# Nanobody changes against a saurian pyrin domain-containing protein

An asparagine on a helix, flanked by leucines and a phenylalanine, marked the nanobody's site on the target, a pyrin domain-containing protein from Sauria. All structures and binding effects described here were predicted by computation, and none was measured.

Target sequence: MEKTITDSLVSTLENLRENELKKFKLKLHEFPVKKGYDNIPRGTLEKADVVDLSLLLLNFYTRDYAVQVTAEVLRTINCRDEAERLLGHCRKGTNHTF

Starting nanobody (VHH): QVQLQESGGGLVQPGGSLRLSCAASGFTLSTDLNYWVRQAPEKGLEWVSTILGRKDNTYYKDSVKGRFTVSRDNAKNTLYLQMNSLKPEDAAQYYCAKHDPDGDYGGSGPYGDGYRGQGTQVTVSS

In silico complex, binder last:
């Protein structure tokens, strides 16, 4: 089965410990997003489970940027291995053209 | 097939009110993330409001907070946006949108990855 970007986000965020997920949500709300984008509302993040959080990331930031934002926030909370695995999966589908 | 049809737009004076409706078919609003976006001429889409899942948590862009209220009627499968104290800056084509996490309906740019209807025009004139 081919893994979608949604599946990649869900599996990455599912493996965070409860404390790491709380830190992720805090740093995501504070993340300095590109001009033209908005941060996801704090109340939405606090109540969102991992599936809803993955959907909100894709909704607010589009496919490629959502992955980038997720990876950068993961690095900020010292989940660097998780960030690099996510980027590796998503880059194989989008970034290796001649 | 997923379909969304916005209605309720029109011409209003500054400080006036409008209520937008979005009739949905082909999916169930109560089990999904739904939102309103708007687009002024020659501008990108701008997020306005989101209503999330079965808990009906509502969220708003800061510039409309306190003036706009999103809601839905699950029996009618219809999303609403009540807009009060309208300003010239609110004039735009308003779209309701269904979240499209896997890109089944296409799109690009912020909030462009969701399926949306044809829109309804809101005009605010002095």
């Amino acid at each position: 089965m081919e893994k979608t970007i949604t599946d990649s986000l869900v599996s990455t965020l599912e493996n965070l410990r409860e404390n790491e997920l709380k830190k992720f949500k805090l740093k995501l709300h504070e993340f300095p997003v590109k001009k033209g984008y908005d941060n996801i509302p704090r109340g939405t993040l606090e109540k969102a489970d991992v599936v809803d959080l993955s959907l909100l990331l894709l909704n607010f930031y589009t496919r490629d940027y959502a992955v980038q934002v997720t990876a950068e926030v993961l690095r900020t909370i010292n989940c660097r291995d998780e960030a690099e695995r996510l980027l590796g999966h998503c880059r194989k589908g989008t970034n290796h053209t001649f | 097939q997923v379909q969304l049809q916005e209605s309720g737009g029109g011409l209003v004076q500054p400080g006036g009110s409008l209520r937008l409706s979005c009739a949905a078919s082909g999916f169930t609003l109560s089990t999904d993330l739904n939102y309103w976006v708007r687009q002024a001429p020659e501008k990108g889409l701008e997020w306005v409001s989101t209503i999330l899942g079965r808990k009906d948590n509502t969220y708003y862009k800061d510039s409309v907070k306190g003036r706009f209220t999103v809601s839905r009627d699950n029996a009618k499968n219809t999303l609403y946006l009540q807009m009060n104290s309208l300003k010239p800056e609110d004039a735009a084509q308003y779209y309701c949108a269904k979240h499209d996490p896997d890109g089944d309906y296409g799109g690009s740019g912020p909030y462009g990855d969701g399926y949306r209807g044809q829109g309804t025009q809101v005009t605010v004139s002095s």

That asparagine, target N59, lay against the nanobody's L33 and Y35 in CDR1 and H99 in CDR3. Numbering is sequential along each chain, not by an antibody scheme, and residues belong to the nanobody unless marked as the target's. Each mutant was built from, and compared with, the best design so far, called the template.

## Y59N

Y59N, in CDR2, ranked lower than the starting design. The tyrosine had rested against target T44, and the mutant could not be placed reliably on the target. A short amide probably could not cover the surface that the ring had reached.

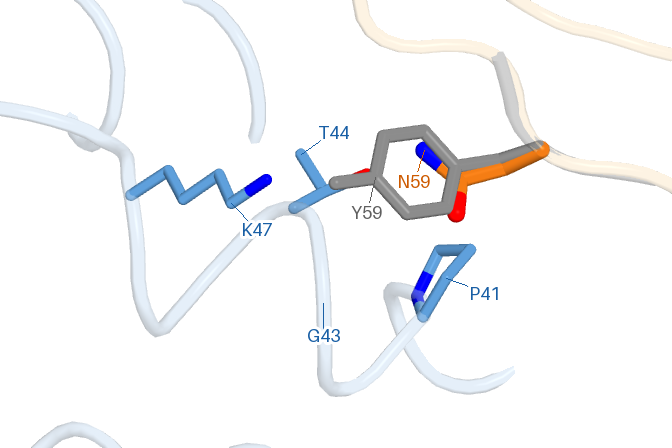
Y59N overlaid on the earlier pose, with the old side chain gray, the new one orange, and target P41, G43, T44 and K47 blue. Dashes in these pictures mark polar contacts in a single prediction; some don't hold up in repeat predictions, and the text doesn't count them.

## H99N+Y111V

The calculation disfavored the CDR3 pair H99N+Y111V. H99 had touched target L55, L58 and N59 and hydrogen-bonded to the backbone of target L55, while Y111 had leaned on target F60. No dependable pose emerged. Both changes replaced rings with smaller groups, so either could have been responsible.

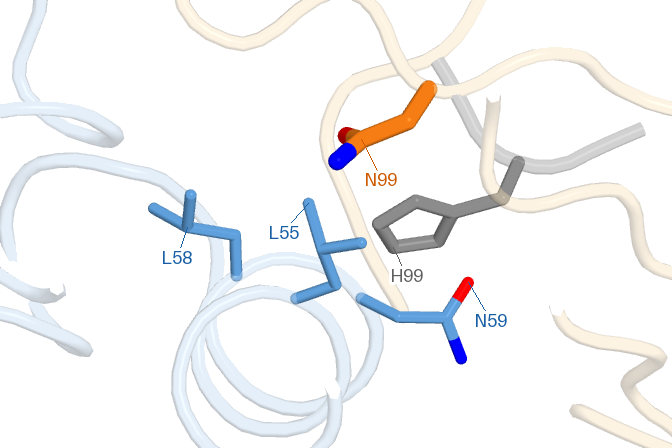
H99N beside target L55, L58 and N59.

## L33F+H99F+G107D

L33F+H99F+G107D scored above the starting design and became the template. Where L33 had met only target N59, F33 also reached target L55 and L56. F99 stayed against target L58 and N59 but gave up the histidine's hydrogen bond, and D107 in CDR3 grazed target T62. Covering the leucines with a nonpolar ring plausibly helped, although the changes were not separated.

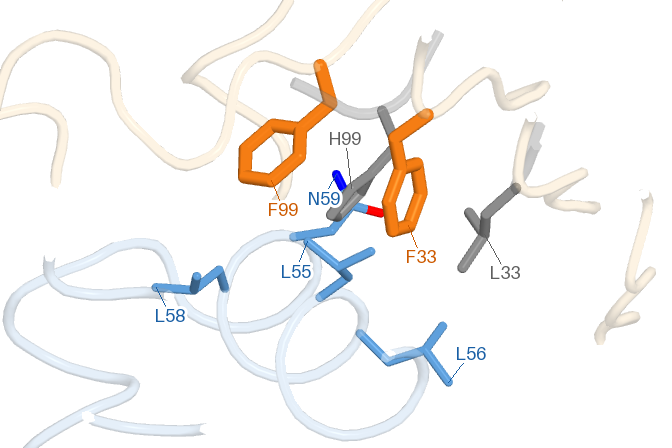
H99F and L33F with target L55, L56, L58 and N59.

## L52I+D113N

With L52I+D113N, the nanobody was more likely to bind, by the model, and both changes were kept. I52 in CDR2 sat against target D52 as the leucine had, and position 113 in CDR3 had no lasting contact before or after losing its charge. The contacts did not explain the gain.

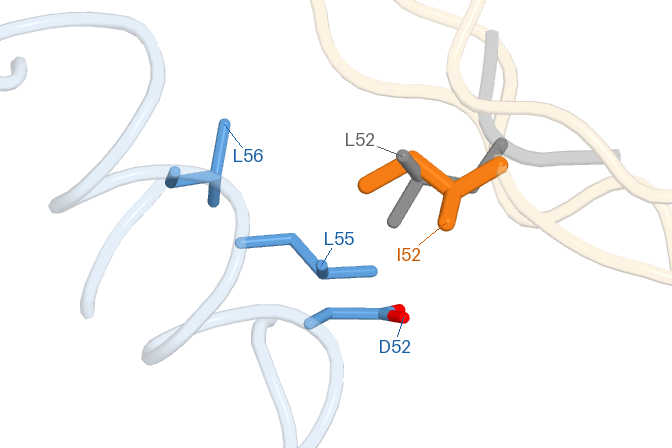
L52I near target D52, L55 and L56.

## P110T

P110T ranked far lower than the template. This CDR3 proline had nestled against G36 and Y37 in a target loop, and the mutant had no well-defined placement. Proline restricts the backbone, so threonine may have cost both that fit and the shape of CDR3.

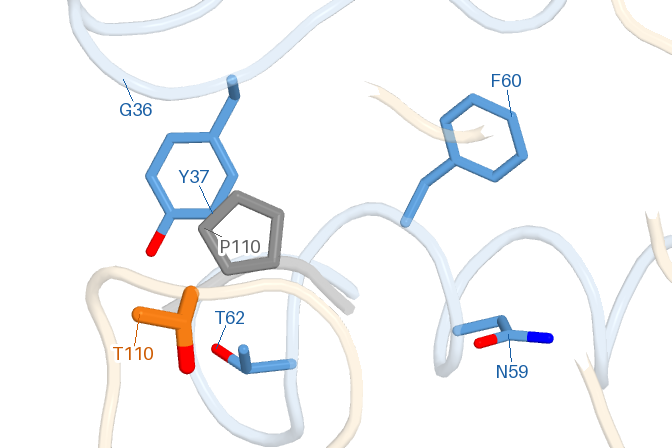
P110T with target G36, Y37, N59, F60 and T62.

## F99N

F99N scored below the template. The asparagine only brushed target L58 and N59, where the ring had packed. F33 also lost target L56, and P101 lost target L55, which suggested that a bulky residue at 99 supported its neighbors' packing as well as its own.

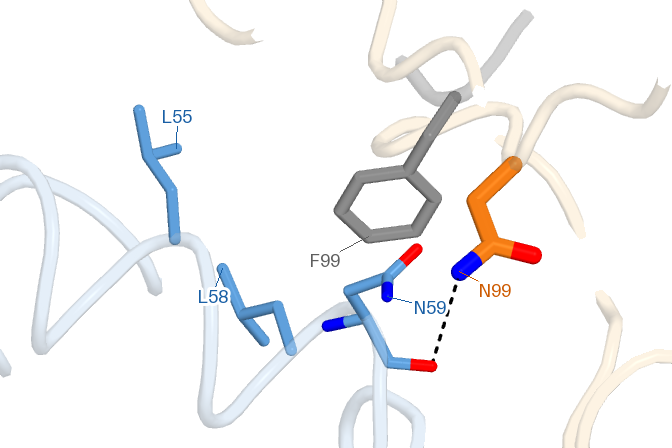
F99N facing target L55, L58 and N59.

## I52V+D104K+Y111A

I52V+D104K+Y111A was strongly disfavored by the calculation, and its pose was uncertain. The changes shortened I52, which had touched target D52, and removed the Y111 ring from target F60. They also put a positive charge at 104 in CDR3, where aspartate had skimmed the positive target R63. Lost packing and repulsion were both plausible causes.

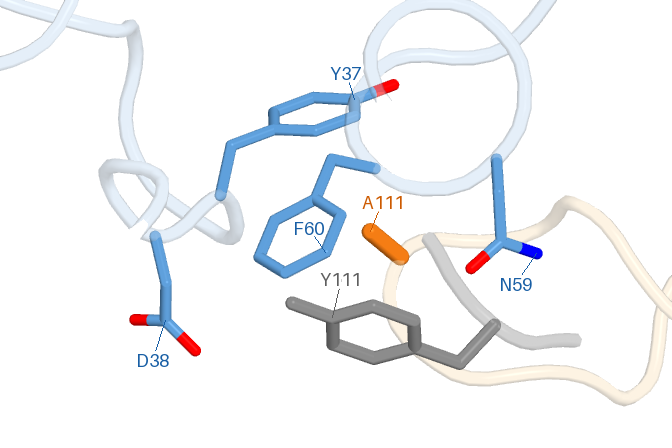
Y111A superimposed on the earlier pose, with target Y37, D38, N59 and F60.

## Y59E+P101N

By the model, Y59E+P101N was far less likely to bind. In the template, Y59 lay across target T44, K47, A48 and D52 and hydrogen-bonded to that aspartate, while P101 in CDR3 covered target L55 and L58. No convincing complex was found. An acid facing an acid, and an amide facing leucines, were probably both poor matches.

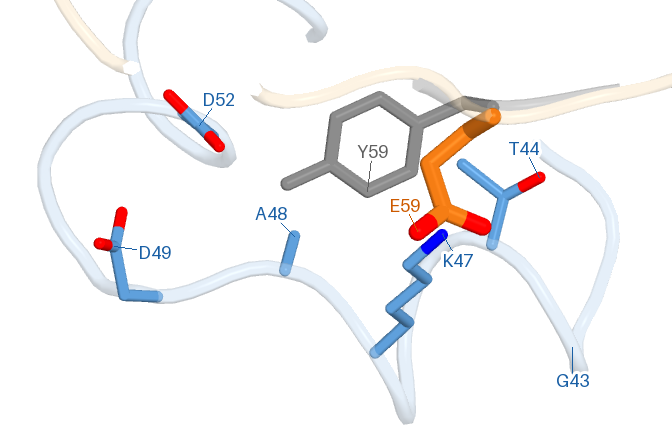
Y59E laid onto the earlier pose near target T44, K47, A48 and D52.

## P101Q+D102L

The adjacent CDR3 changes P101Q+D102L scored far below the template. They removed the proline from target L55 and L58, along with the carboxylate that had hydrogen-bonded to target T6, and left the pose unresolved. Glutamine may have loosened the loop, and leucine's side chain could not make that bond.

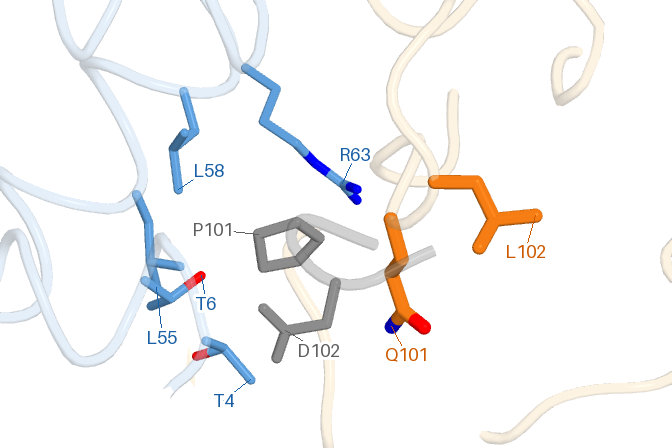
P101Q and D102L overlaid on the earlier pose, with target T4, T6, L55, L58 and R63.

## F33W+D107M

The mutant F33W+D107M ranked much lower and had no trustworthy pose. F33 had fitted against target L55, L56 and N59, whereas D107 had only light contact with target Y37 and T62. Tryptophan was perhaps too large for that space, but the loss of the acid could also have mattered.

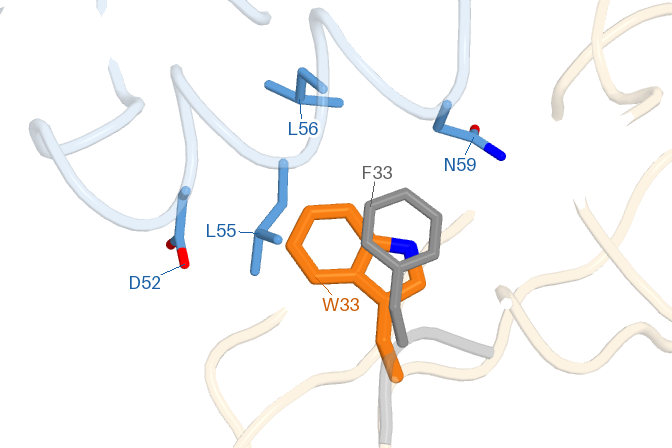
F33W beside target D52, L55, L56 and N59.

## Y59R

The calculation heavily disfavored Y59R and gave it no settled placement. Arginine might in principle have paired with target D52, but it apparently could not replace the tyrosine's combination of a hydrogen bond there and a flat ring over target T44, K47 and A48.

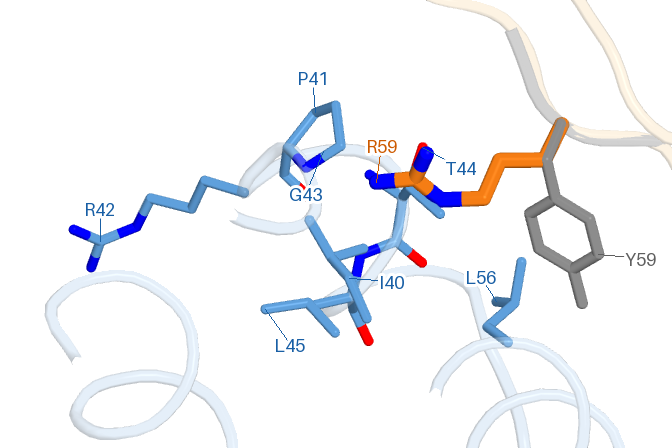
Y59R superimposed on the earlier pose near target P41, R42, T44 and L56.

## D104N+Y111E

D104N+Y111E made binding much less likely, by the model, and yielded no reliable structure for the complex. D104 had scarcely met target R63, while Y111 had packed against target F60. A charge beside that nonpolar ring seemed the likelier problem, though it was not tested alone.

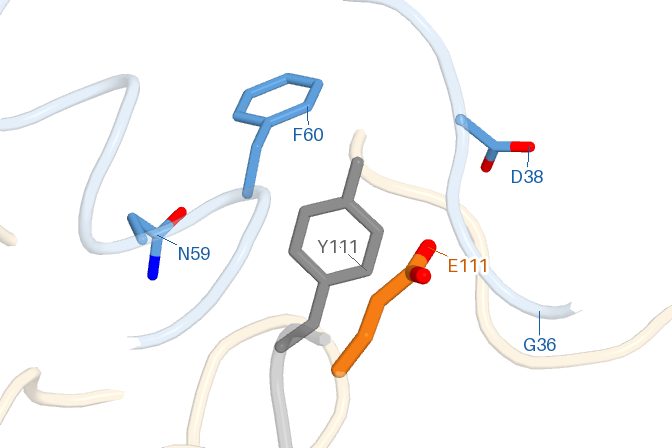
Y111E laid onto the earlier pose, with target G36, D38, N59 and F60.

## T58V+G103M

T58V+G103M ranked about level with the template and was not carried forward. Position 58 in CDR2 hydrogen-bonded to target K47 through its backbone, and valine preserved that bond. In CDR3, M103 traded the glycine's backbone bond to target R63 for a glancing contact, and elsewhere F33 lost target L56, all at no evident net cost.

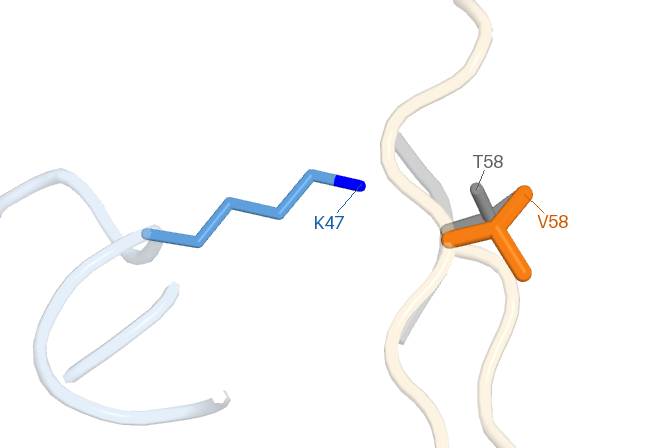
T58V next to target K47.

## G106D

G106D was favored by the calculation and entered the template. The CDR3 glycine had made no persistent contact. Aspartate just reached target T62, and the neighboring Y105 now packed against that threonine. Replacing a flexible glycine may have steadied this stretch of the loop.

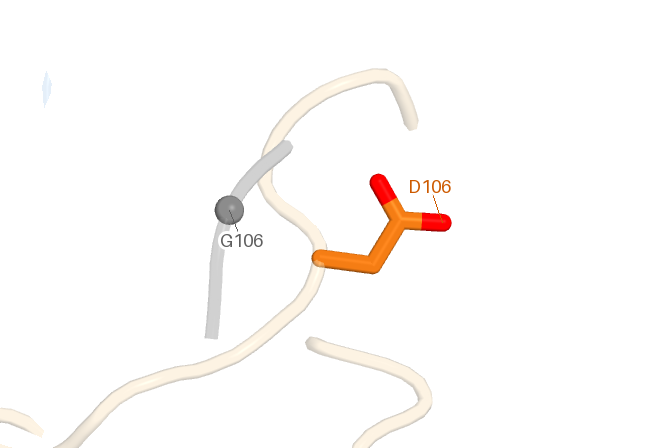
G106D, with no target residue close enough to draw.

## Y105D+Y111F

Y105D+Y111F scored about the same, so the template stayed. D105 kept the tyrosine's contacts with target T62 and R63, adding a salt bridge to the arginine and a hydrogen bond to its backbone. F111 still lay against target N59 and F60, with less hydrogen bonding to the asparagine. The effects may have cancelled, or the exposed salt bridge may have been worth little.

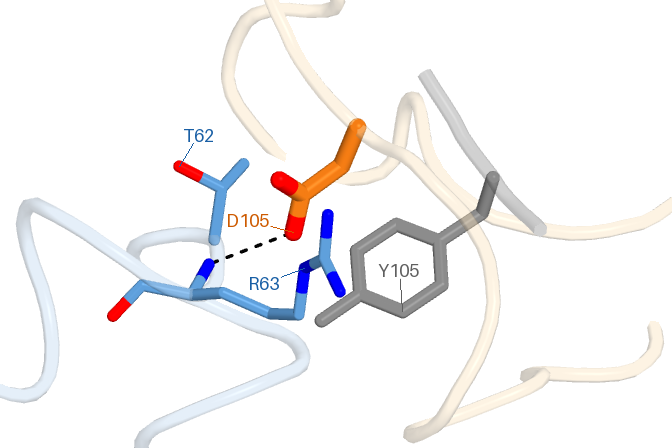
Y105D with target T62 and R63, the old binder laid onto the new pose.

## I52Y+P101S+D107Y

I52Y+P101S+D107Y ranked far lower, with no clear pose. I52 had touched target D52, P101 had touched target L55, and D107 had sat near the like-charged target D64. Any relief from removing that charge was presumably outweighed by crowding from the tyrosines or by losing the proline.

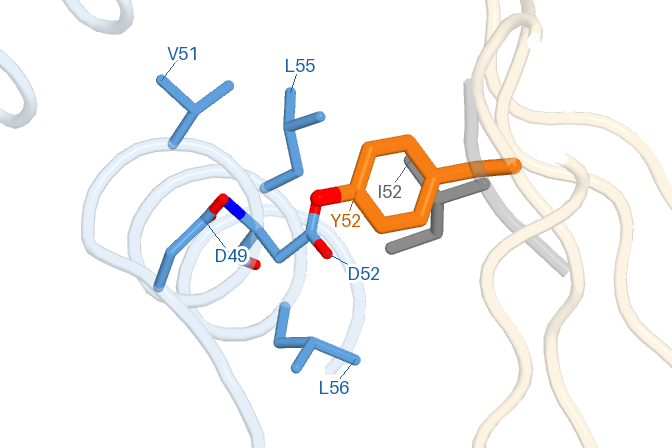
I52Y overlaid on the earlier pose near target D49, V51, D52, L55 and L56.

## F99T+D102T+G109L

Together, the CDR3 changes F99T+D102T+G109L scored far below the template and left the placement in doubt. F99 had packed against target L58 and N59, while D102 had only grazed target T4 and T6, and G109 target Y37 and T62. Harm from losing the ring would agree with F99N, though leucine at a glycine position could also have strained the loop.

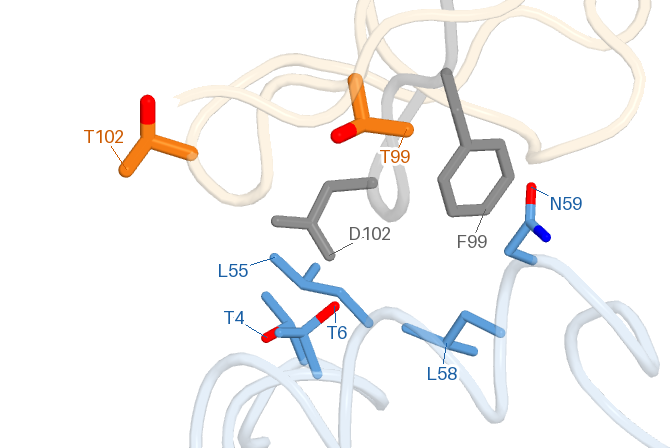
F99T and D102T with target T4, T6, L55, L58 and N59.

## L29V

L29V, in CDR1, ranked higher and was retained. Neither side chain had a stable contact with the target, but the backbone of framework W47 gained a hydrogen bond to target D38, and F99 reached target L55. The benefit was probably indirect, through a small shift in how the nanobody sat.

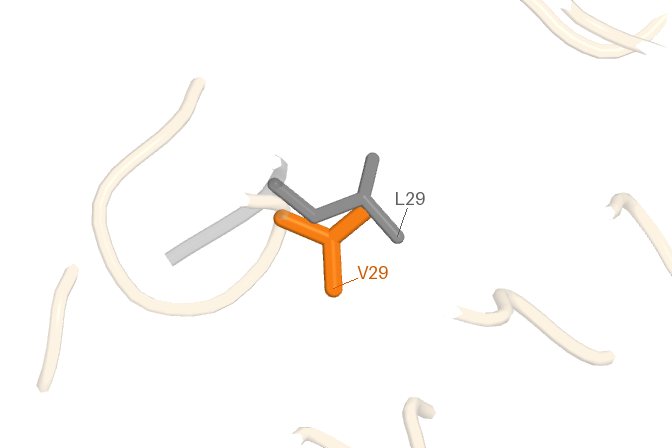
L29V, with no target residue within drawing range.

## D104E+D107E

The calculation favored D104E+D107E, which became the template. Position 104 had no steady contact as either acid. E107 kept the aspartate's hydrogen bonds to target T62 and the backbone of target R63, and added packing against target D64 and a bond to its backbone. The longer reach plausibly helped, even though the like charge of target D64 remained close.

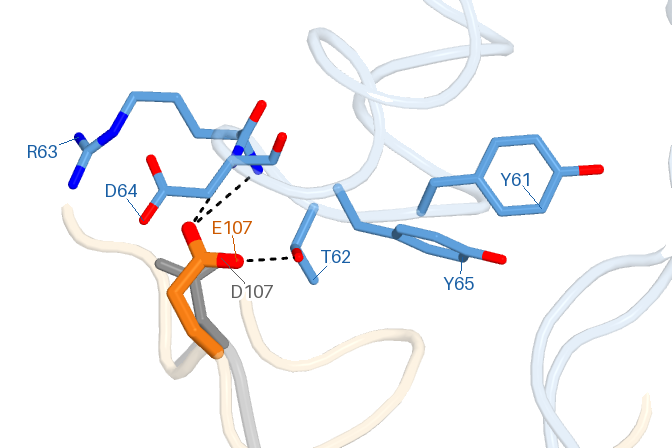
D107E with target Y61, T62, R63, D64 and Y65.

## The final design and what the target wanted

The best design carried L29V+L33F+L52I+H99F+D104E+G106D+G107E+D113N. It ranked far higher than the start, and its interface was predicted with confidence.

Final sequence: QVQLQESGGGLVQPGGSLRLSCAASGFTVSTDFNYWVRQAPEKGLEWVSTIIGRKDNTYYKDSVKGRFTVSRDNAKNTLYLQMNSLKPEDAAQYYCAKFDPDGEYDESGPYGNGYRGQGTQVTVSS

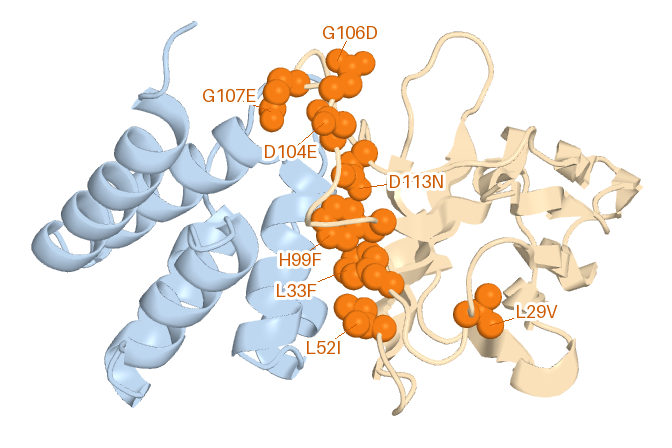
The final complex, with the target pale blue, the nanobody pale orange and side chains that differ from the start as orange spheres.

The predictions favored rings around target N59 and its nonpolar neighbors: phenylalanine at 33 and 99 over the target's leucines, Y35 alongside, and tyrosine or phenylalanine at 111. W47, which like Y35 was never varied, covered target P41 and F60. Position 59 did best as tyrosine, packing along target T44, K47 and A48 while hydrogen-bonding to target D52. Proline was preferred at 110, against target Y37, and probably at 101, against target L55. Near target T62, R63 and D64, the favored design had aspartate at 106 and a glutamate at 107 long enough to reach the target's backbone.

The calculation argued against asparagine or charged residues at 59, small polar residues at 99 and threonine at 110. Nonaromatic residues at 111, replacements for P101, tryptophan at 33 and tyrosine at 52 also appeared only in disfavored mutants, but always with other changes, so the case for avoiding each was less certain.